# A minibinder on the helical face of an Acidobacteriota nucleotidyltransferase domain

The binder covered a largely helical surface of a nucleotidyltransferase domain-containing protein from an Acidobacteriota bacterium. That surface ran from charged side chains, through a band of leucines and aromatics, to a small nonpolar patch near the end of the chain. The 89-residue binder met it with two helices and the long loop between them.

Target sequence: MGSHRAPVAVEPGQVEARLRRYFPAPHYAAVVAAWLFGSHGEKRAHRESDVDVGVLLDRRLLPTAAQRFDLRLRLTSDLIHALGRNEVDLVVLNDAPPLLARRILRTDIELFCSDRDRSRDFRRDVQIRAAELAPFLERYRRMTLDALGR

Starting binder: MILKKLFEEFKLFVEELLELFKGEPPEGLFKYYLSPYYVFDDDDDKDLTYEEQEKKRKKQFLKDLYDLLESEFENNKFIIEELEKKKKK

Folding the sequences together gives this model.
């Protein structure tokens, strides 16, 4: 009755392929697009790397944050099972801060997309929002460094 | 102490932002957030007047900005606390 680590993780080189088979599943019609990011998305992953997935959900099907949160939990559980590992982080891009969403969308690994126009429009909106926020963040950072004794 | 200065700076910056947004935004600022062509990813805005949409866009910008600044503050606080732990060892 010894404890053992979480189920053996899918090899880093196989994570992308396993996820691509998973996302066309008919039970998740609300998923508009999905991306693999983080170390796996940058092809630097090792066996201990978290699997980081971003999803864009259909707000017409899931209009409330609570509904989107519930799907996030179900998707995370399913991905843990499909990948044989507990280190899965799923981000709902609809509800993420714009700078985080922009960082996630820099990945070249798109796992799934059911609506190209909606995905493109969302990506454009994220870029626009991030561009308008960034100068204020930069000013805050500079003022903080100055105040802390530079 | 450094943590106290960090909090005072955050508080002052947020207060300056709130004063800035009590009036009309400067020309060119919020070019996209206040644009009539900027579309929220939320269909229940269809029934709002132009003025109501504009007010909602301004509130969304301030919310996004505050959340971003608060996240930055928390990250700075975490880093400072870790460095102070390291010095005491």
């Amino acid at each position: 009755m010894g404890s053992h680590r979480a189920p053996v993780a899918v090899e880093p080189g196989q994570v992308e392929a396993r996820l691509r088979r998973y996302f066309p599943a008919p039970h998740y019609a609300a998923v508009v697009a999905a991306w693999l990011f983080g170390s796996h998305g940058e092809k630097r992953a090792h066996r201990e790397s978290d699997v980081d997935v971003g999803v864009l959900l259909d707000r017409r099907l899931l209009p409330t944050a609570a509904q989107r949160f519930d799907l996030r939990l179900r998707l995370t559980s399913d991905l843990i099972h499909a990948l044989g590992r507990n280190e899965v982080d799923l981000v709902v891009l609809n509800d993420a801060p714009p700078l985080l969403a922009r960082r996630i969308l820099r990945t070249d690994i798109e796992l799934f997309c059911s609506d190209r126009d909606r995905s493109r429009d969302f990506r454009r909106d994220v870029q626009i929002r991030a561009a308008e926020l960034a100068p204020f963040l930069e000013r805050y950072r500079r003022m903080t460094l100055d105040a802390l004794g530079r | 102490m450094i943590l106290k200065k960090l909090f005072e700076e955050f508080k002052l910056f947020v207060e300056e932002l709130l004063e800035l947004f009590k009036g009309e935004p400067p020309e060119g600022l919020f070019k996209y957030y206040l644009s009539p062509y900027y579309v929220f990813d939320d269909d229940d805005d269809k029934d709002l007047t132009y003025e109501e949409q504009e007010k909602k866009r301004k509130k969304q910008f301030l919310k996004d900005l505050y959340d971003l600044l608060e996240s930055e503050f928390e990250n700075n606080k975490f880093i400072i606390e870790e460095l102070e732990k390291k010095k005491k060892k």

Every structure and binding outcome here was computed, and nothing was measured. Each mutant was built on the template, meaning the best design so far, and compared with it.

## Helix 1 and the loop

The predicted affinity of the L6E, Y38R mutant came out far behind the starting template. Binder Leu6 had grazed target Thr144 and Leu148, while Tyr38 had lain against target Asp125 and Arg129, hydrogen-bonding to the latter. The mutant could not be placed reliably. Charge beside a nonpolar patch, or one arginine facing another, may have been responsible.

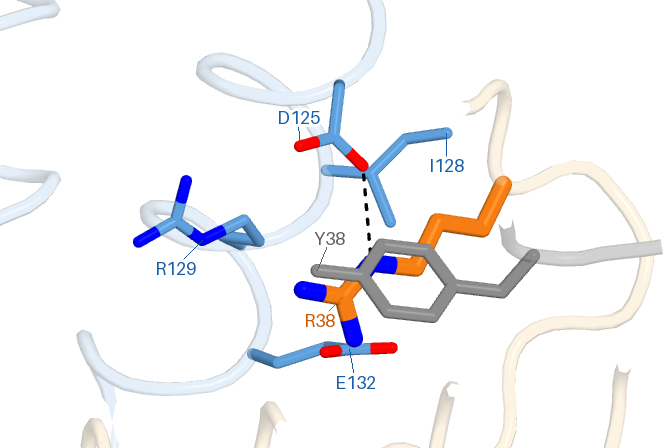
Y38R beside target Asp125, Ile128, Arg129 and Glu132, with the old side chain gray, the new one orange and target residues blue. The close-ups each come from a single predicted structure, whose polar contacts are dashed; only those that persist from model to model count as bonds in the text.

F10N with F30R was predicted to bind more weakly than the template. Binder Asn10 still met target Tyr140 and added a hydrogen bond, but Arg30 lost the contact Phe30 had made with target Phe136. The binder shifted, and its Lys31 and Tyr32 lost backbone hydrogen bonds to target Glu132. The new polar contact apparently could not offset these losses.

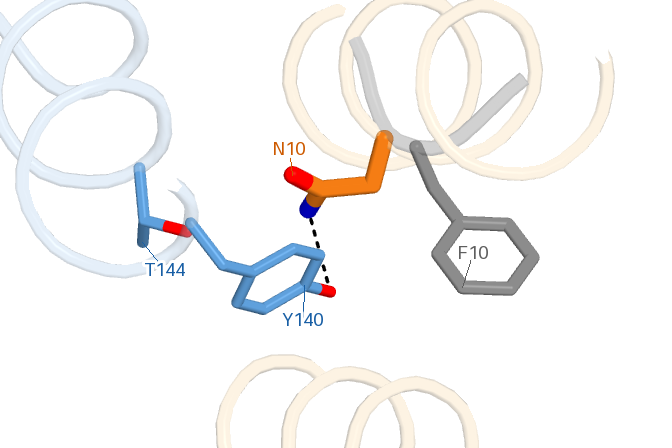
F10N with target Tyr140 and Thr144.

The E16Y, F73E mutant was expected to associate less readily. Binder Glu16 had formed a salt bridge with target Arg139, and Phe73 had brushed target Tyr140. Neither new side chain held a contact, and binder Phe13 slid from those target residues toward Phe136. Losing the charge pair may have loosened helix 1.

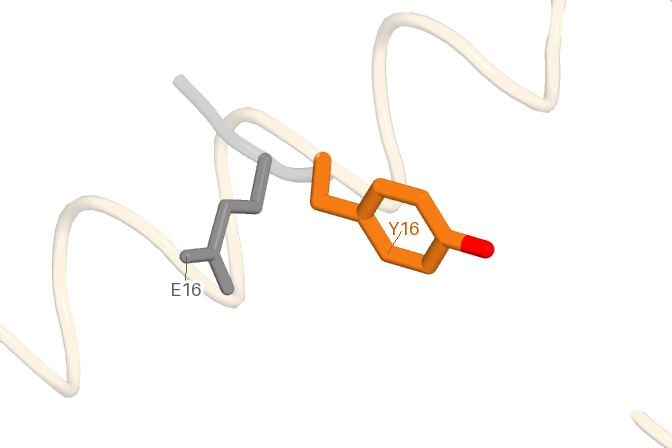
E16Y, with the old binder laid onto the new pose and no target residue near enough to draw.

When D41E and D42S were introduced, predicted binding held steady. Binder Glu41 still rested on target Arg59 but traded the salt bridge and backbone hydrogen bond of Asp41 for a hydrogen bond to target Asn94. Ser42 gave up only a faint contact with Arg59. This stretch seemed to accept alternative polar arrangements, and the template was kept.

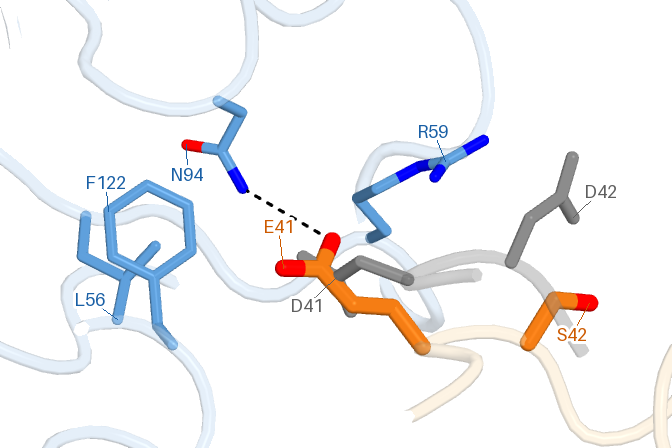
D41E and D42S with target Leu56, Arg59, Asn94 and Phe122.

## The two helices and the nonpolar band

Relative to the template, K5R with L68M made an equivalent binder in the prediction. Binder position 5 exchanged packing on target Leu148 for a hydrogen bond to the backbone of target Ala147. Met68 kept the leucine's contacts with target Leu99 and Leu137 and also reached Leu133 and Phe136. Wider contact brought no net gain, and neither replacement was retained.

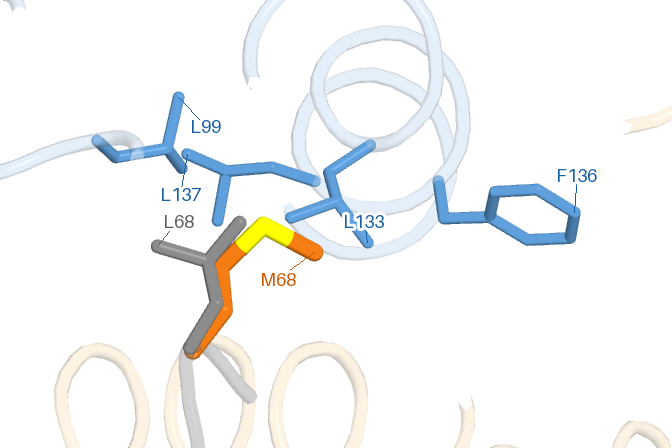
L68M among target Leu99, Leu133, Phe136 and Leu137.

Making F13R and L20I would probably compromise binding, the modelling indicated. Binder Phe13 had nestled against target Arg139, Tyr140 and Met143, whereas Arg13 found no lasting partner. Ile20 lost a light touch on target Phe136, and the pose moved. A positive charge was plausibly ill suited to a mostly nonpolar site bordered by arginine.

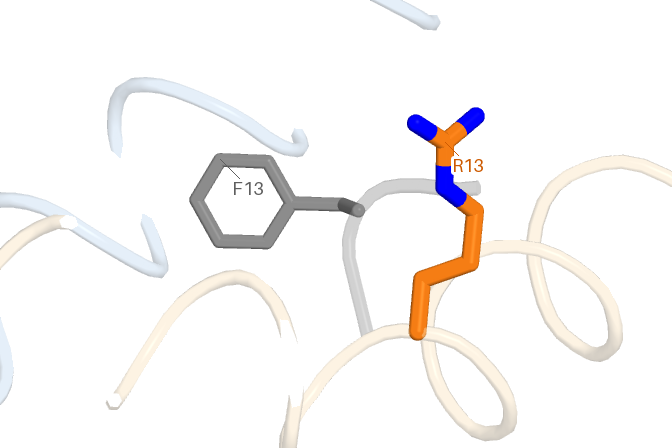
F13R, with the old binder laid onto the new pose and no target residue within drawing range.

The computed affinity of the L68A, F73Y mutant came out ahead. Binder Ala68 still reached target Leu99 and Leu137, and Tyr73 grazed target Tyr140 as phenylalanine had. Binder Tyr32 gained contacts with target Asp125 and Arg129, but it had done so in the Met68 mutant without benefit. A smaller side chain may have let helix 2 seat better, though the contacts did not establish this. Both replacements entered the template.

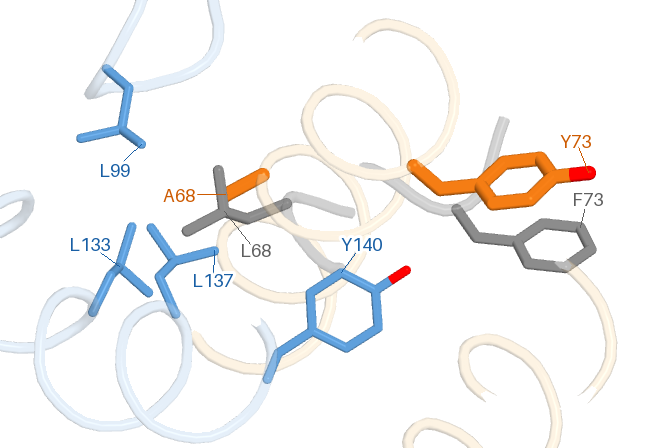
L68A and F73Y with target Leu99, Leu133, Leu137 and Tyr140.

F13L with F40Q was predicted to bind far more weakly than this new template. Of the target residues Phe13 had covered, binder Leu13 kept only Tyr140. Position 40 exchanged packing on target Asp121 and Asp125 for a backbone hydrogen bond to target Arg59. Binder Lys5, Glu9 and Leu29 also lost contacts, suggesting that leucine was too small to brace helix 1.

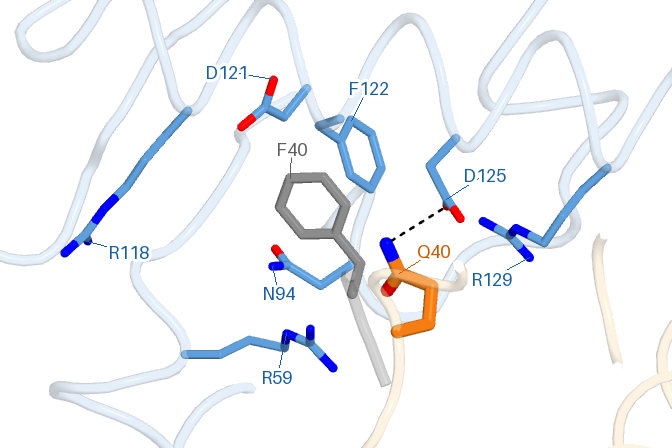
F40Q near target Arg59, Asp121, Phe122 and Asp125.

The L20I, E72D mutant was expected to associate less readily. Binder Ile20 again missed target Phe136. Asp72 preserved the salt bridge to target Arg141 but lost the glutamate's packing against it and Tyr140. The binder shifted, and its Phe13 left target Tyr140. The length of Glu72 may therefore have mattered along with its charge.

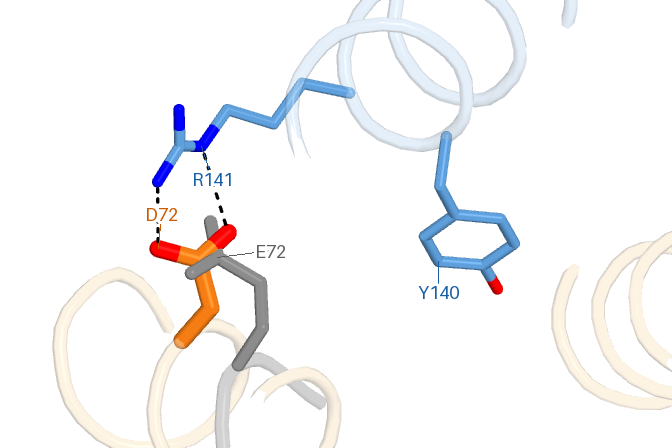
E72D with target Tyr140 and Arg141.

## The loop and the aromatic patch

With K31N and F40W introduced, modelled binding stayed level. Binder Asn31 kept the hydrogen bond to target Glu132, understandably for one made through the backbone. Trp40 lay against target Arg59, Phe122 and Asp125, where Phe40 had met Asp121 and Asp125. The larger ring fitted without evident advantage, and the template stood.

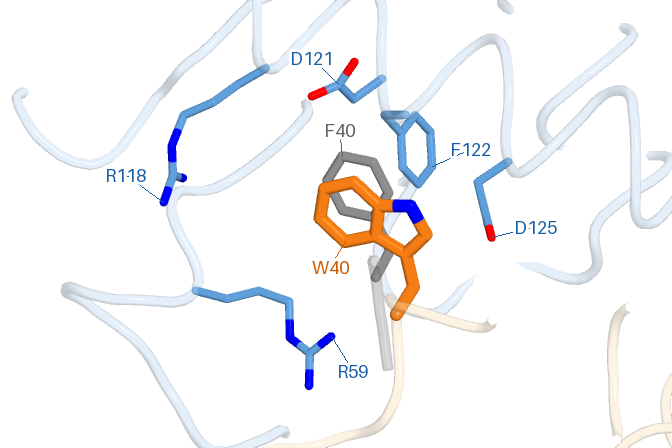
F40W near target Arg59, Asp121, Phe122 and Asp125.

Relative to the template, D64Q with L69K made a far poorer predicted binder. Binder Asp64 had paired with target Arg129 while touching Pro98 and Leu133, and Leu69 had rested on target Leu137 and Tyr140. No dependable pose emerged. Removing a salt bridge or pushing lysine into a nonpolar site could each have been costly.

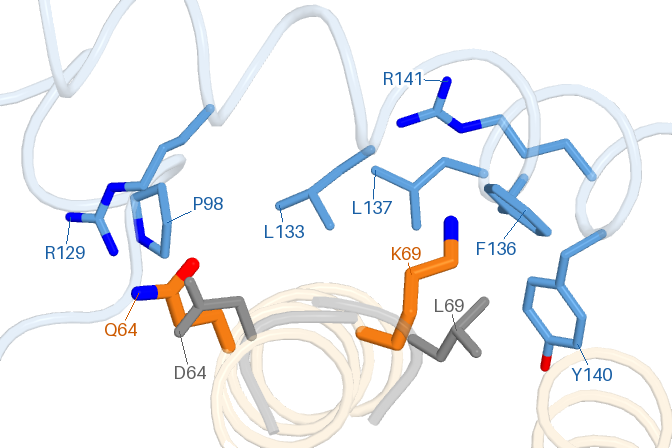
L69K and D64Q laid onto the earlier design's pose, with target residues including Arg129, Leu133, Leu137 and Tyr140.

With F13T and F30R, binding would probably be severely compromised, according to the computation. Binder Thr13 held none of the ring's contacts with target Arg139, Tyr140 and Met143, and Arg30 lost a slight touch on target Glu132. The pose moved, and binder Lys31 lost its backbone bond to Glu132. Small, polar threonine seemed a poor substitute for a broad aromatic face.

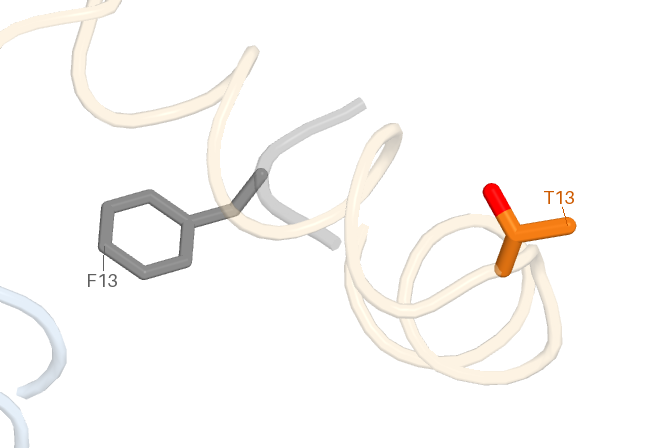
F13T, with the old binder laid onto the new pose and no target residue close enough to show.

The predicted affinity of the F10W, E72D mutant fell far behind. Binder Trp10 spread beyond target Tyr140 to Phe136 and Met143, but the pose changed. Binder Phe13 left Tyr140, and Asp72 lost all steady contact, including the bridge to target Arg141. The bulky indole may have displaced its neighbors, although E72D had also appeared in an earlier weakened mutant.

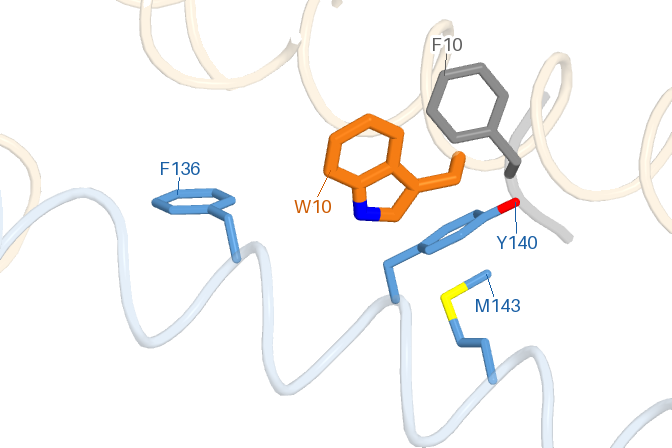
F10W with target Phe136, Tyr140 and Met143, the old binder laid onto the new pose.

## The rim of the interface

E9T with F40L was predicted to bind more strongly than the template. Binder Glu9 had touched only target Ala147, whereas Thr9 also packed against Met143 and Thr144, a patch that plausibly suited a compact, uncharged side chain. Leu40 replaced ring contacts on target Asp121 and Asp125 with a backbone hydrogen bond to Arg59. Gln40 had made that bond in a much weaker mutant, so it was no guarantee of improvement. Neither replacement was tested alone, and both were carried forward.

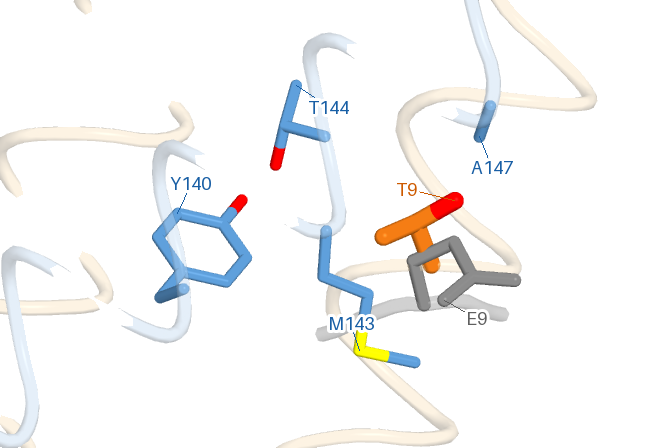
E9T with target Tyr140, Met143, Thr144 and Ala147.

The K5P, D41Y mutant was expected to associate less readily than the updated template. Binder Asp41 had bridged target Arg59 and Arg68, despite lying near target Asp95. Tyr41 instead packed on and hydrogen-bonded to target Asp121, while binder Tyr32 lost target Asp125. Pro5 grazed target Ala147 and Leu148 as lysine had, but proline can strain a helix, so either replacement could have contributed.

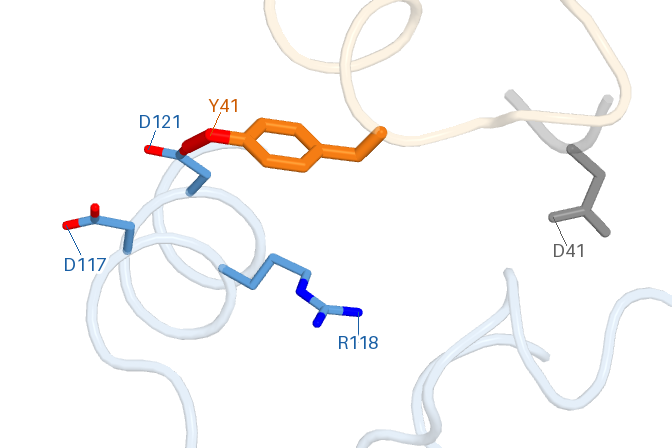
D41Y with target Asp117, Arg118 and Asp121, the old binder laid onto the new pose.

When G28E and L34E were introduced, predicted binding declined. Neither binder position had held a steady contact, and only Glu28 now brushed the target, at Glu132. Nevertheless, binder Lys31 lost its bond to Glu132 and Tyr32 lost target Asp125. Added negative charge near these acids, or the loss of glycine's flexibility, may have disturbed the loop.

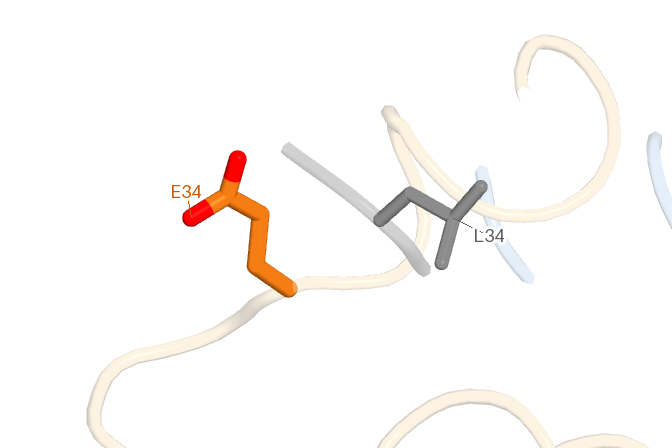
L34E, with the old binder laid onto the new pose and no target residue near enough to draw.

Relative to the template, I2L with D42T gave an equivalent predicted binder and was not kept. Binder Leu2 skimmed target Leu148 as isoleucine had. Thr42 grazed target Pro63, where aspartate had also grazed Thr64. Such marginal contacts seemed to matter little.

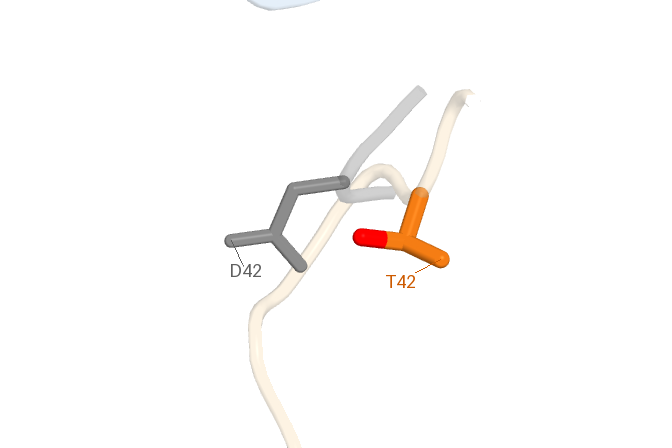
D42T, with no target residue within drawing range.

Making D47K and N76D would probably leave binding unchanged, the modelling suggested. Binder position 47 stayed clear of the target with either charge, and Asp76 brushed target Thr144 as asparagine had. Both sites appeared peripheral, and the template was retained.

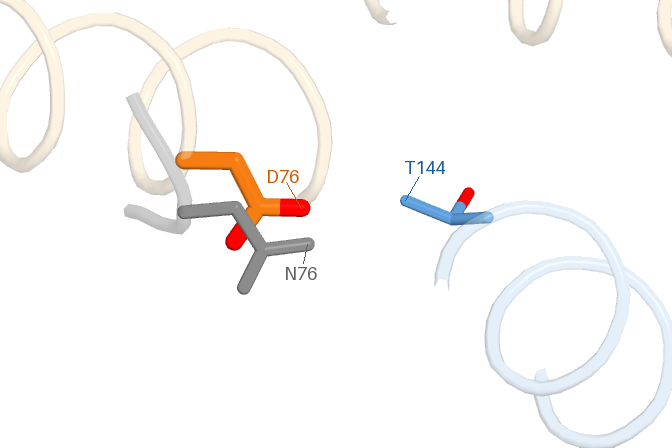
N76D with target Thr144.

## What the target favored

The best design carried E9T, F40L, L68A and F73Y. It had a confidently modelled interface and was predicted to bind far better than the start.

Final binder: MILKKLFETFKLFVEELLELFKGEPPEGLFKYYLSPYYVLDDDDDKDLTYEEQEKKRKKQFLKDLYDALESEYENNKFIIEELEKKKKK

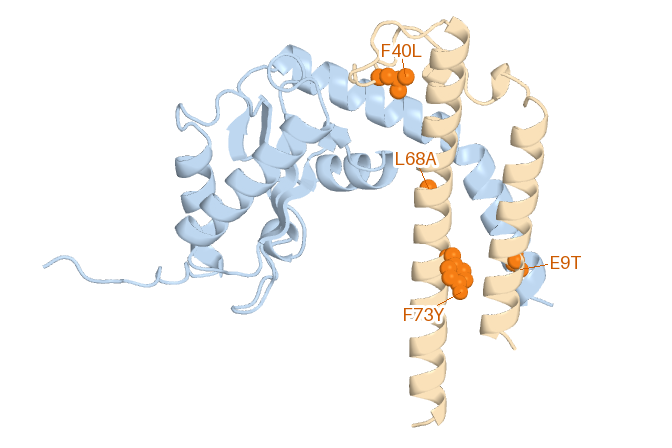
The whole final complex, with the target pale blue, the binder pale orange and side chains that differ from the start as orange spheres.

Because replacements came in pairs, the preferences of single positions remained inferences. The predictions favored nonpolar cover over target Leu133, Phe136, Leu137, Tyr140 and Met143, supplied by binder Phe10, Phe13, Leu17, Leu29, Phe61, Leu65 and Leu69. Every mutant that altered Phe10 or Phe13 fared worse. Compact side chains appeared to suit binder position 9, facing target Met143 and Ala147, and position 68, facing target Leu99 and Leu137.

Around that core, the predictions favored acids opposite the target's arginines: binder Asp64 at Arg129, the full-length Glu72 at Arg141, and an acid at position 41 near Arg59. They also favored a loop that presented the backbone of binder residues 31 to 33 to target Glu132, with tyrosines lying on target Arg129. Binder positions 2, 31, 40, 42, 47 and 76 tolerated some change of side chain.

The changes to avoid, on these predictions, were charges in the nonpolar band, smaller or bulkier residues in place of the helix 1 phenylalanines, and added acids in the loop near target Glu132. Extra contact at one residue was of little use when the surrounding interface slipped.